# Mutating a nanobody against an Lcl C-terminal domain-containing protein

The target was a bacterial Lcl C-terminal domain-containing protein.

Target sequence: MKKIMLLCMGLFLTACAPNHSFVFLDQTAVDQGTGLVWSKNANLPGKPLLWKADDNVYSFVQKLNSDNYAGYADWRVPTKDEMAELIAYAKSLGYDKNKLETWPFQKLRQLGFIDVRDYDYWTSTRRSPEELWVADLASGQILPKSEAKPYYLWPVRGGNRSK

Starting nanobody, numbered sequentially along the chain: QVQLQESGGGLVQPGGSLRLSCAASGLTSDPNFMSWYRQAPGKERELVATTLSGTDITQYADSVKGRFTISRDNAKNTVSLQMNSLKPEDTAVYYCNLLVLPRRSVTMYWGQGTQVTVSS

This is the structural model for those sequences.
């Protein structure tokens, strides 16, 4: 039986936010606080991908899973909330909008992620039939954008997407 | 059903020592990570120490490095935390955590917590 249980501190004003604690391995980064396992390379495809097509986000994730990449077979596109939490964590490390080296993509590189792009990344969360939420790792903004345009893919697996 | 039982908490004077233990029962898979977290009143829960099965990888919060030592006994599914040179700021509820990372799933288990109070 799969069970992820997040214990809250009762009724404090502060939300029960997960703590992030990354362990970087050969191909992955394990976030022990969330149970998420990220690809250490934030640009495994080496290029932006379209959401729908034979050789795009879906087919790339399918291939990771059929290959048991890094020993796992449940790779997926991160949700909007998962990317938002990652960006918030990166900003918590000393974000200053006037200092490029403190921007989310730079902080993620400093943590140990490889090839983190300073542009838009897919999330799996839809806003509408034609739009998904997309996360810009340069500005840290998450905005709805057309599914018909290509963005970067950062595979993730595990975690509890709902509670 | 999986149950985590922490023990070894209590009241201790500054400079003292405690040893926490966490025994897991009902597991069907060996944990990949065994960890200790703590949460002080009014603060967010923080990772204190972790160990990865099958490796020499251990990590500690900066605030406890050199004072705390994590260890595990895989045969008993037990993880322990030796806490030396305790300080008032170590006062918190300490939680055992296990993370199991199979090929197609993830499971995380939490204990109910054990109170550690460091007070003169």
């Amino acid at each position: 039986m799969k069970k992820i249980m997040l214990l809250c501190m009762g009724l404090f004003l502060t939300a029960c936010a997960p703590n992030h604690s990354f362990v970087f391995l050969d191909q992955t980064a394990v976030d022990q606080g969330t149970g998420l396992v990220w690809s250490k390379n934030a640009n495994l495809p080496g290029k932006p991908l379209l959401w729908k097509a034979d050789d795009n986000v879906y087919s790339f994730v399918q291939k990771l899973n059929s290959d048991n990449y890094a020993g796992y077979a449940d790779w997926r596109v991160p949700t909007k909330d998962e990317m938002a939490e990652l960006i918030a964590y990166a900003k918590s490390l000393g974000y200053d909008k006037n200092k490029l080296e403190t921007w989310p993509f730079q902080k993620l590189r400093q943590l140990g992620f490889i090839d983190v792009r300073d542009y838009d990344y897919w999330t799996s969360t839809r806003r509408s039939p034609e739009e998904l939420w997309v996360a810009d790792l340069a500005s840290g903004q998450i905005l709805p954008k057309s599914e018909a345009k290509p963005y970067y893919l950062w595979p993730v697996r595990g975690g509890n997407r709902s509670k | 059903q999986v149950q985590l039982q922490e023990s070894g908490g209590g009241l201790v004077q500054p400079g003292g020592s405690l040893r926490l233990s966490c025994a897991a029962s009902g597991l069907t898979s060996d944990p990949n990570f065994m960890s200790w977290y703590r949460q002080a009143p009014g603060k967010e829960r923080e990772l204190v120490a972790t160990t990865l099965s099958g490796t020499d990888i251990t990590q500690y919060a900066d605030s406890v490095k050199g004072r705390f030592t994590i260890s595990r006994d895989n045969a008993k599914n037990t993880v322990s935390l030796q806490m030396n040179s305790l300080k008032p700021e170590d006062t918190a509820v300490y939680y055992c955590n296990l993370l199991v990372l199979p090929r197609r799933s993830v499971t995380m288990y939490w204990g109910q917590g054990t109170q550690v109070t460091v007070s003169s």

All structures and effects on binding described here were computed by a structure prediction model, and none was measured in a laboratory.

## 1. p.Thr50Tyr

Thr50, in the nanobody's CDR2, lay against target Gln32 and hydrogen-bonded to it. The tyrosine mutant came out far behind the starting sequence in the prediction and was dropped. It could not be placed on the target with confidence, possibly because the ring was too large for the space beside target Gln32.

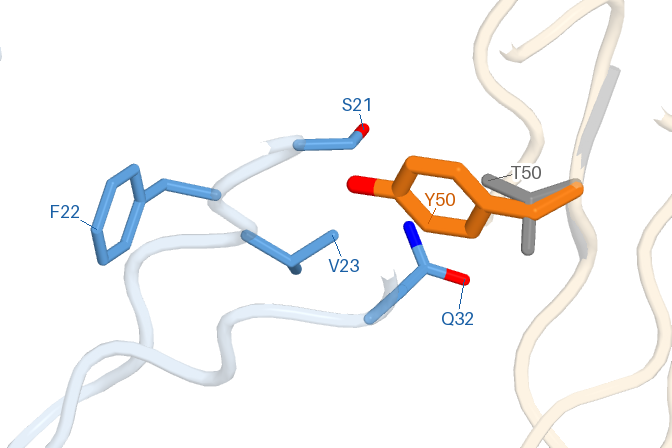
Close-up of p.Thr50Tyr laid onto the earlier pose, with the old side chain gray, the new one orange and target Ser21, Phe22, Val23 and Gln32 blue. The close-ups each come from a single predicted structure, whose polar contacts are dashed; some don't hold up in repeat predictions, and the text doesn't count them.

## 2. p.Val106Thr

In CDR3, Val106 rested on target Gly35 and Gly158. With threonine there, the mutant scored above the parent sequence and replaced it. Thr106 kept both contacts and added a hydrogen bond to target Arg157. Threonine resembles valine in shape but carries a hydroxyl, which probably let it add a polar contact without disturbing the fit.

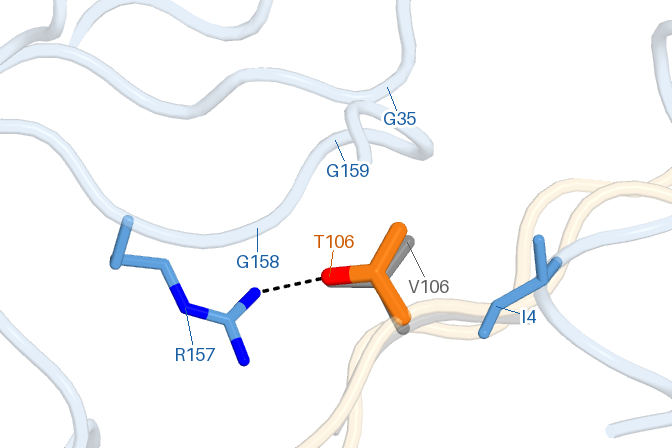
The p.Val106Thr mutation beside target Gly35, Arg157 and Gly158.

## 3. p.Leu99Met, p.Arg103Val and p.Tyr109Trp

These mutations all fell in CDR3. Leu99 touched target Gln32 and Gly35, while Tyr109 had no stable partner. Arg103 hydrogen-bonded to target Asn68, lay against target Tyr72 and Ala73, and shared a backbone hydrogen bond with that alanine.

The mutant scored far below the parent sequence. Met99 lost target Gly35 and Val103 lost the bond to target Asn68, although binder Thr106 gained a bond to the backbone of target Gly35. Trp109 remained unengaged. Either loss may have mattered, but the effects could not be separated.

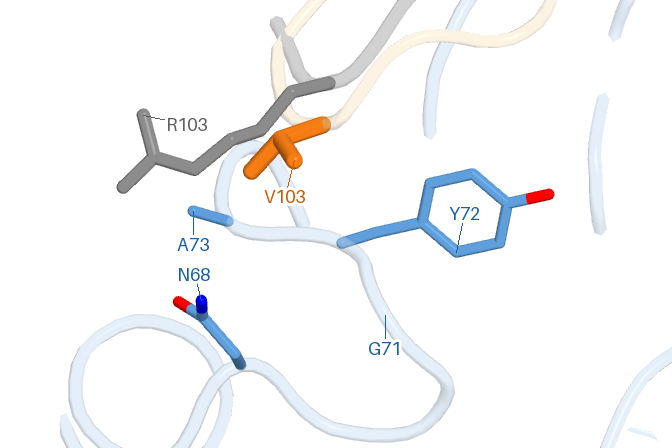
The p.Arg103Val mutation with target Asn68, Gly71, Tyr72 and Ala73.

## 4. p.Arg103Asn

Here Arg103, the CDR3 partner of target Asn68, Tyr72 and Ala73, changed alone. Asparagine came out behind in the prediction and was not kept. It preserved both hydrogen bonds and added one to the backbone of target Gly71, but no longer packed against target Ala73. The extra bond apparently did not make up for a shorter side chain covering less surface.

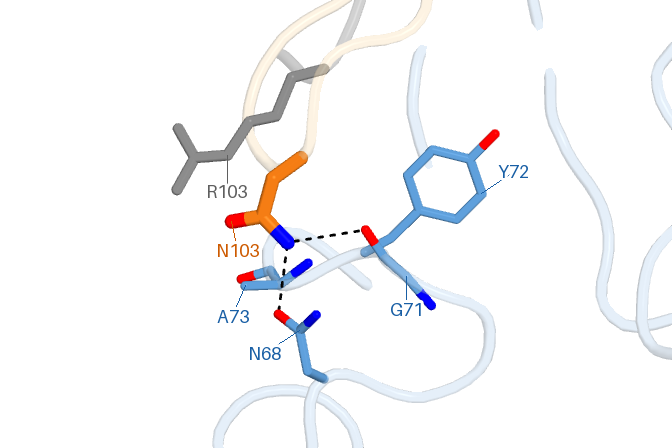
Target Asn68, Gly71, Tyr72 and Ala73 around p.Arg103Asn.

## 5. p.Thr106Ser

Thr106 in CDR3 sat on target Gly35 and Gly158 and bonded to target Arg157. Serine, which lacks its methyl group, scored about level with the parent sequence, so threonine stayed. Ser106 still touched target Gly158 and now hydrogen-bonded to the backbone of target Gly35. One polar contact seemed to substitute for another.

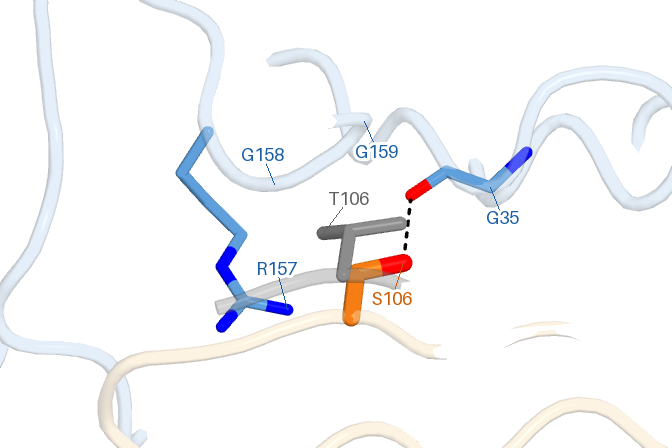
The p.Thr106Ser mutation near target Gly35, Arg157, Gly158 and Gly159.

## 6. p.Phe33Leu, p.Thr55Gly and p.Arg103Pro

Phe33 in CDR1 covered target Val23, Val30 and Gln32, Thr55 in CDR2 made no lasting contact, and Arg103 in CDR3 engaged target Asn68, Tyr72 and Ala73. Together the mutations scored below the parent sequence.

Leu33 no longer reached target Val23, and Pro103 retained only the backbone bond to target Ala73. Elsewhere, binder Gln59 picked up target Val23 and binder Leu101 lost target Val37. Reduced packing was a plausible cause, though no single mutation could be blamed.

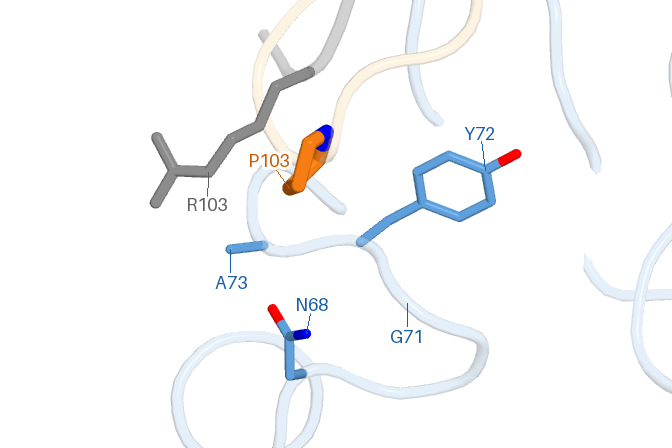
Close-up of p.Arg103Pro with target Asn68, Gly71, Tyr72 and Ala73.

## 7. p.Leu52Asp

Leu52 in CDR2 made a hydrophobic contact with target Leu25. The prediction put the aspartate mutant far behind the parent sequence, and no reliable pose emerged. A carboxylate is costly to remove from water and a leucine offers it no compensation, which probably explained the result.

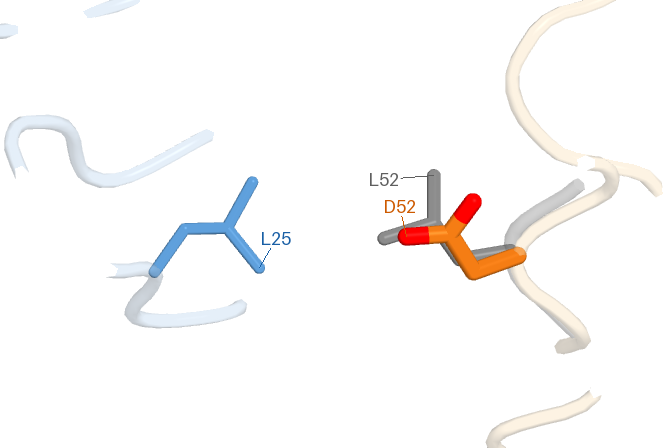
The p.Leu52Asp mutation laid onto the earlier pose, next to target Leu25.

## 8. p.Gln59Asn, p.Thr107Asn and p.Tyr109Asn

Gln59 in CDR2 only grazed target Ser21, Phe22, Val23 and Gln32, and neither Thr107 nor Tyr109 in CDR3 had a regular partner. With asparagine at all three positions, the mutant scored far below the parent sequence. Its placement was uncertain, and the sparse original contacts did not explain so large a drop.

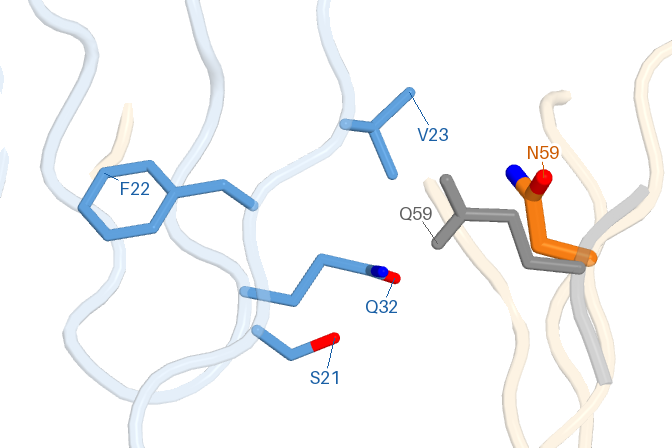
The p.Gln59Asn mutation laid onto the earlier pose, with target Ser21, Phe22, Val23 and Gln32.

## 9. p.Ser35Met

The binder's Ser35, in CDR1, hydrogen-bonded to target Gln32. Methionine came out roughly even in the prediction and was not carried forward. It packed against that glutamine instead, while binder Gln59 gained a hydrogen bond to it, perhaps offsetting the one lost.

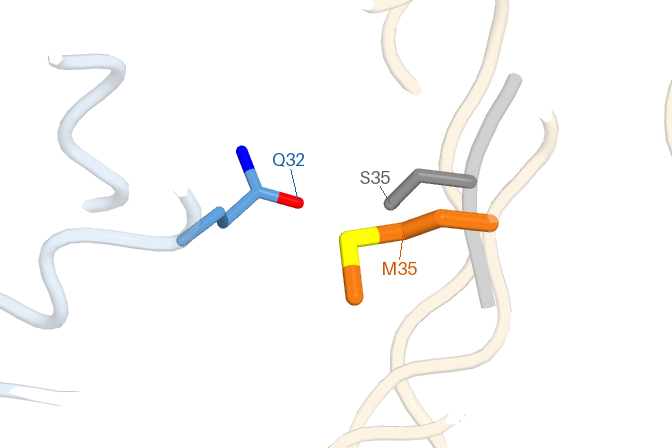
Close-up of p.Ser35Met and target Gln32.

## 10. p.Pro102Thr, p.Thr106Val and p.Met108Arg

Within CDR3, the backbone of Pro102 bonded to target Arg157, Thr106 contacted target Gly35, Arg157 and Gly158, and Met108 brushed the target from Gln32 to Gly35. This mutant came out ahead in the prediction and became the parent sequence.

The pose shifted. Arg108 hydrogen-bonded to the backbone of target Gln32, and binder Gln59 to that of target Phe22. Thr102 kept its backbone bond, the restored Val106 touched only target Gly158, and binder Leu99 and Leu101 lost target Gly35 and Val37, respectively. Arginine is well suited to reaching backbone carbonyls and may have helped, but the gain belonged to the combination.

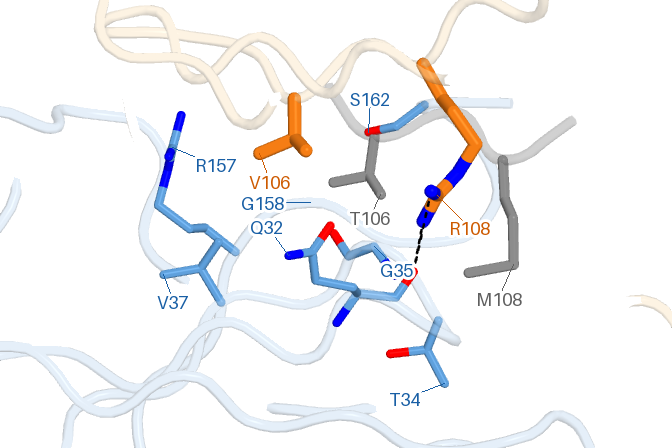
The p.Thr106Val and p.Met108Arg mutations with target Gln32, Gly35, Arg157 and Gly158.

## 11. p.Thr50Gln

Thr50 in CDR2 still touched and hydrogen-bonded to target Gln32. Glutamine, also polar but longer, scored far below the parent sequence and gave no trustworthy pose. As with tyrosine, the ability to hydrogen-bond was not enough, suggesting that threonine's compact shape mattered.

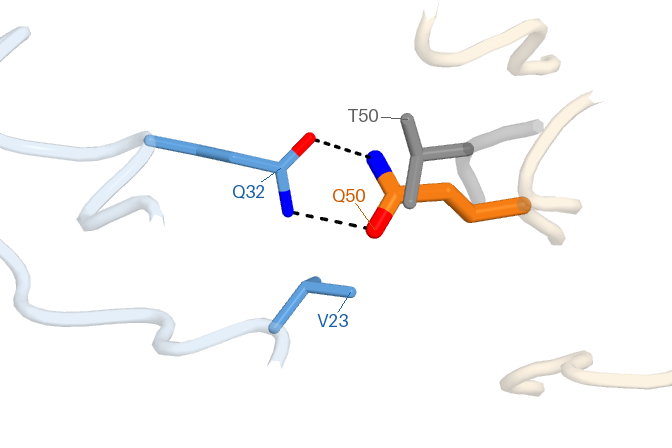
Target Val23 and Gln32 beside p.Thr50Gln.

## 12. p.Arg104Tyr

Arg104 in CDR3 leaned on target Ala73. The tyrosine mutant scored about the same as the parent sequence, which was retained. Tyr104 made the same contact, so the positive charge seemed unimportant here.

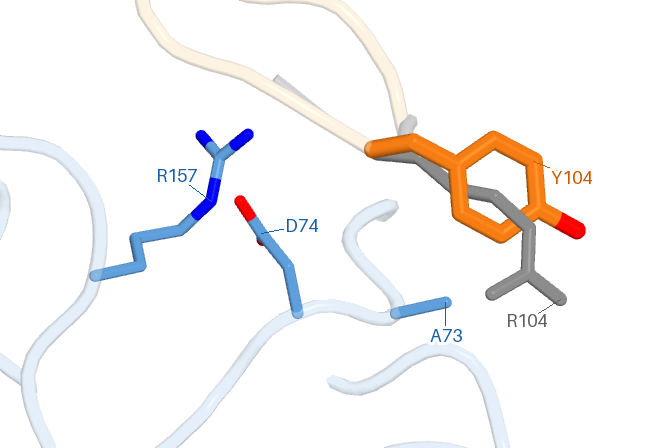
The p.Arg104Tyr mutation with target Ala73, Asp74 and Arg157.

## 13. p.Thr107Ser

Thr107 in CDR3 had no persistent contact with the target. The serine mutant scored above the parent sequence and took its place.

Ser107 itself only skimmed target Asn160. However, the backbone of binder Val106 now bonded to that asparagine, binder Arg108 bonded to its backbone, and framework Tyr37 met target Ser162. Removing a methyl group may have let the loop settle closer to the target's C-terminal tail, an indirect benefit.

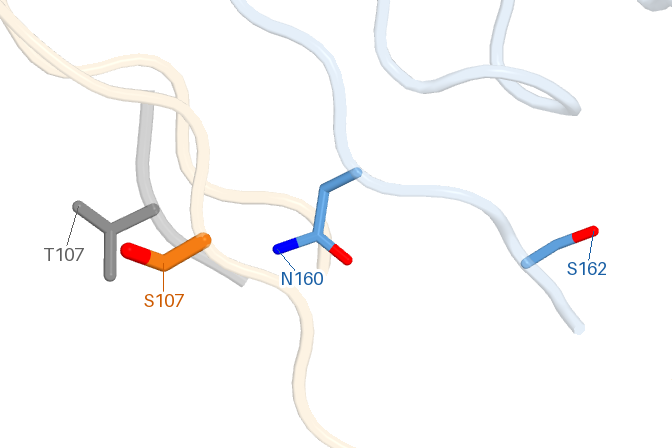
Close-up of p.Thr107Ser with target Asn160 and Ser162.

## 14. p.Val106Gly

Val106 in CDR3 now lay on target Gly35 and Gly158, with its backbone bonded to target Asn160. Removing the side chain left the mutant far behind the parent sequence in the prediction.

Gly106 kept only a faint contact with target Asn160. Binder Leu99 also lost target Gln32, although binder Leu101 regained target Val37. Unlike valine, threonine or serine, glycine offered no side chain to fill the space over the target's glycines, and it may also have loosened the loop.

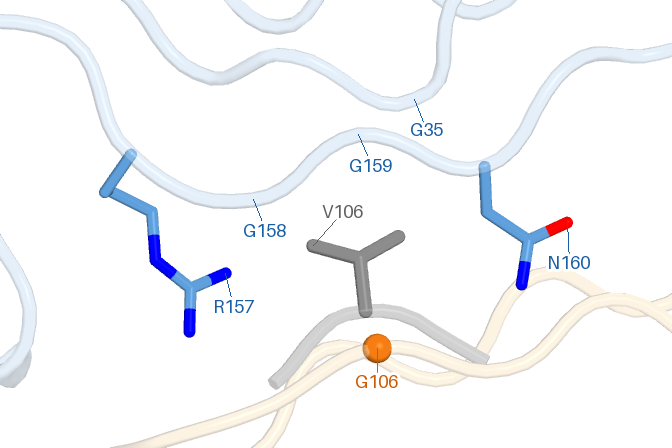
The p.Val106Gly mutation near target Gly35, Gly158 and Asn160.

## 15. p.Phe33Asn

The ring of Phe33 in CDR1 spanned target Val23, Val30 and Gln32. Asparagine scored far below the parent sequence, and the model found no convincing pose. A small polar amide was probably a poor cover for the target's hydrophobic valines.

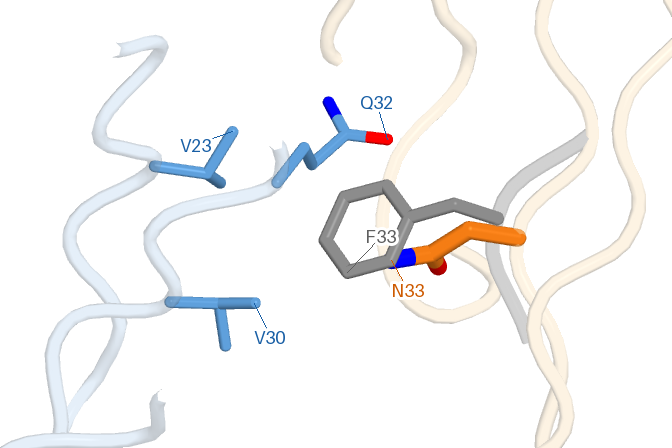
The p.Phe33Asn mutation laid onto the earlier pose, with target Val23, Val30 and Gln32.

## 16. p.Thr50Asn, p.Leu52Ile and p.Leu101Trp

In CDR2, Thr50 engaged target Gln32 and Leu52 touched target Leu25, while Leu101 in CDR3 lay against target Val30 and Tyr72. The mutant came out far behind in the prediction and was discarded. It had no dependable pose. Losing Thr50 had been costly before, and tryptophan may have crowded its site, but none of these substitutions was tested alone.

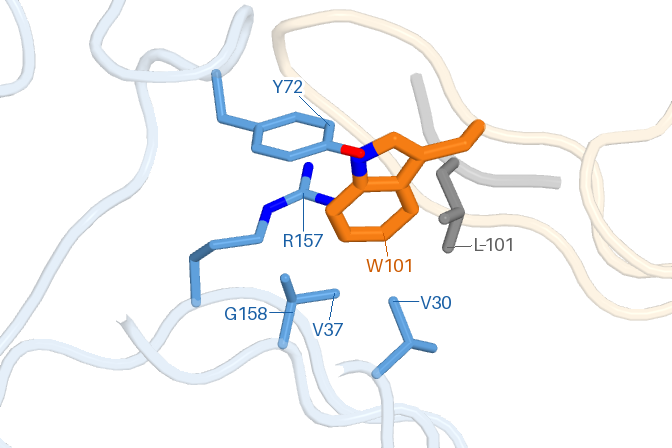
The p.Leu101Trp mutation laid onto the earlier pose, among target Val30, Val37 and Tyr72.

## 17. p.Arg103Gln

Arg103 in CDR3 hydrogen-bonded to target Asn68 and held target Ala73 through packing and a backbone bond. Glutamine scored about level with the parent sequence, so arginine stayed. Gln103 kept these contacts and also packed against target Asn68 and Tyr72. Since the shorter asparagine had fallen behind in an earlier parent sequence, reach appeared to matter more than charge.

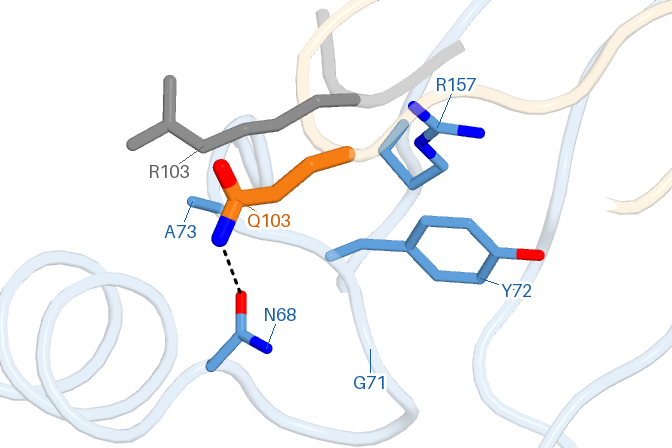
Target Asn68, Tyr72 and Ala73 around p.Arg103Gln.

## The final design and what the target favored

Mutant 13 was the best overall, scoring far above the starting sequence with a confidently predicted interface. It carried p.Pro102Thr, p.Thr107Ser and p.Met108Arg, position 106 having returned to valine.

Final sequence: QVQLQESGGGLVQPGGSLRLSCAASGLTSDPNFMSWYRQAPGKERELVATTLSGTDITQYADSVKGRFTISRDNAKNTVSLQMNSLKPEDTAVYYCNLLVLTRRSVSRYWGQGTQVTVSS

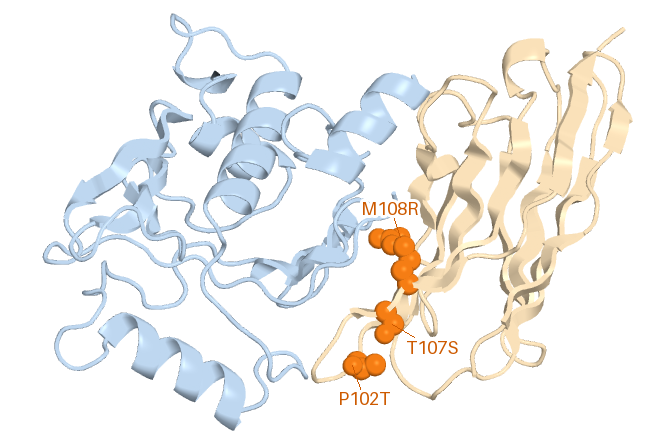
The whole final complex, with the target pale blue, the binder pale orange and the side chains that differ from the start as orange spheres.

The predictions favored hydrophobic cover for the target's nonpolar residues: binder Phe33 over target Val23 and Val30, binder Leu52 on target Leu25, and binder Leu101 against target Val30 and Tyr72. Target Gln32 was a hub, met by binder Phe33, Ser35, Thr50, Leu99 and Arg108. Position 50 did best with compact threonine, whereas position 35 tolerated methionine.

In CDR3, they favored a long polar side chain at 103 and a small side chain at 106, while 104 accepted either arginine or tyrosine. The backbone at 102, 103 and 105 anchored the loop to target Arg157 and Ala73. Binder Ser107 and Arg108 accompanied closer contact with the target's tail from Asn160 to Ser162, although arginine was never introduced alone.

For predicted binding, the clearest changes to avoid in the binder were a larger residue at 50, a small polar one at 33, a negative charge at 52 and glycine at 106.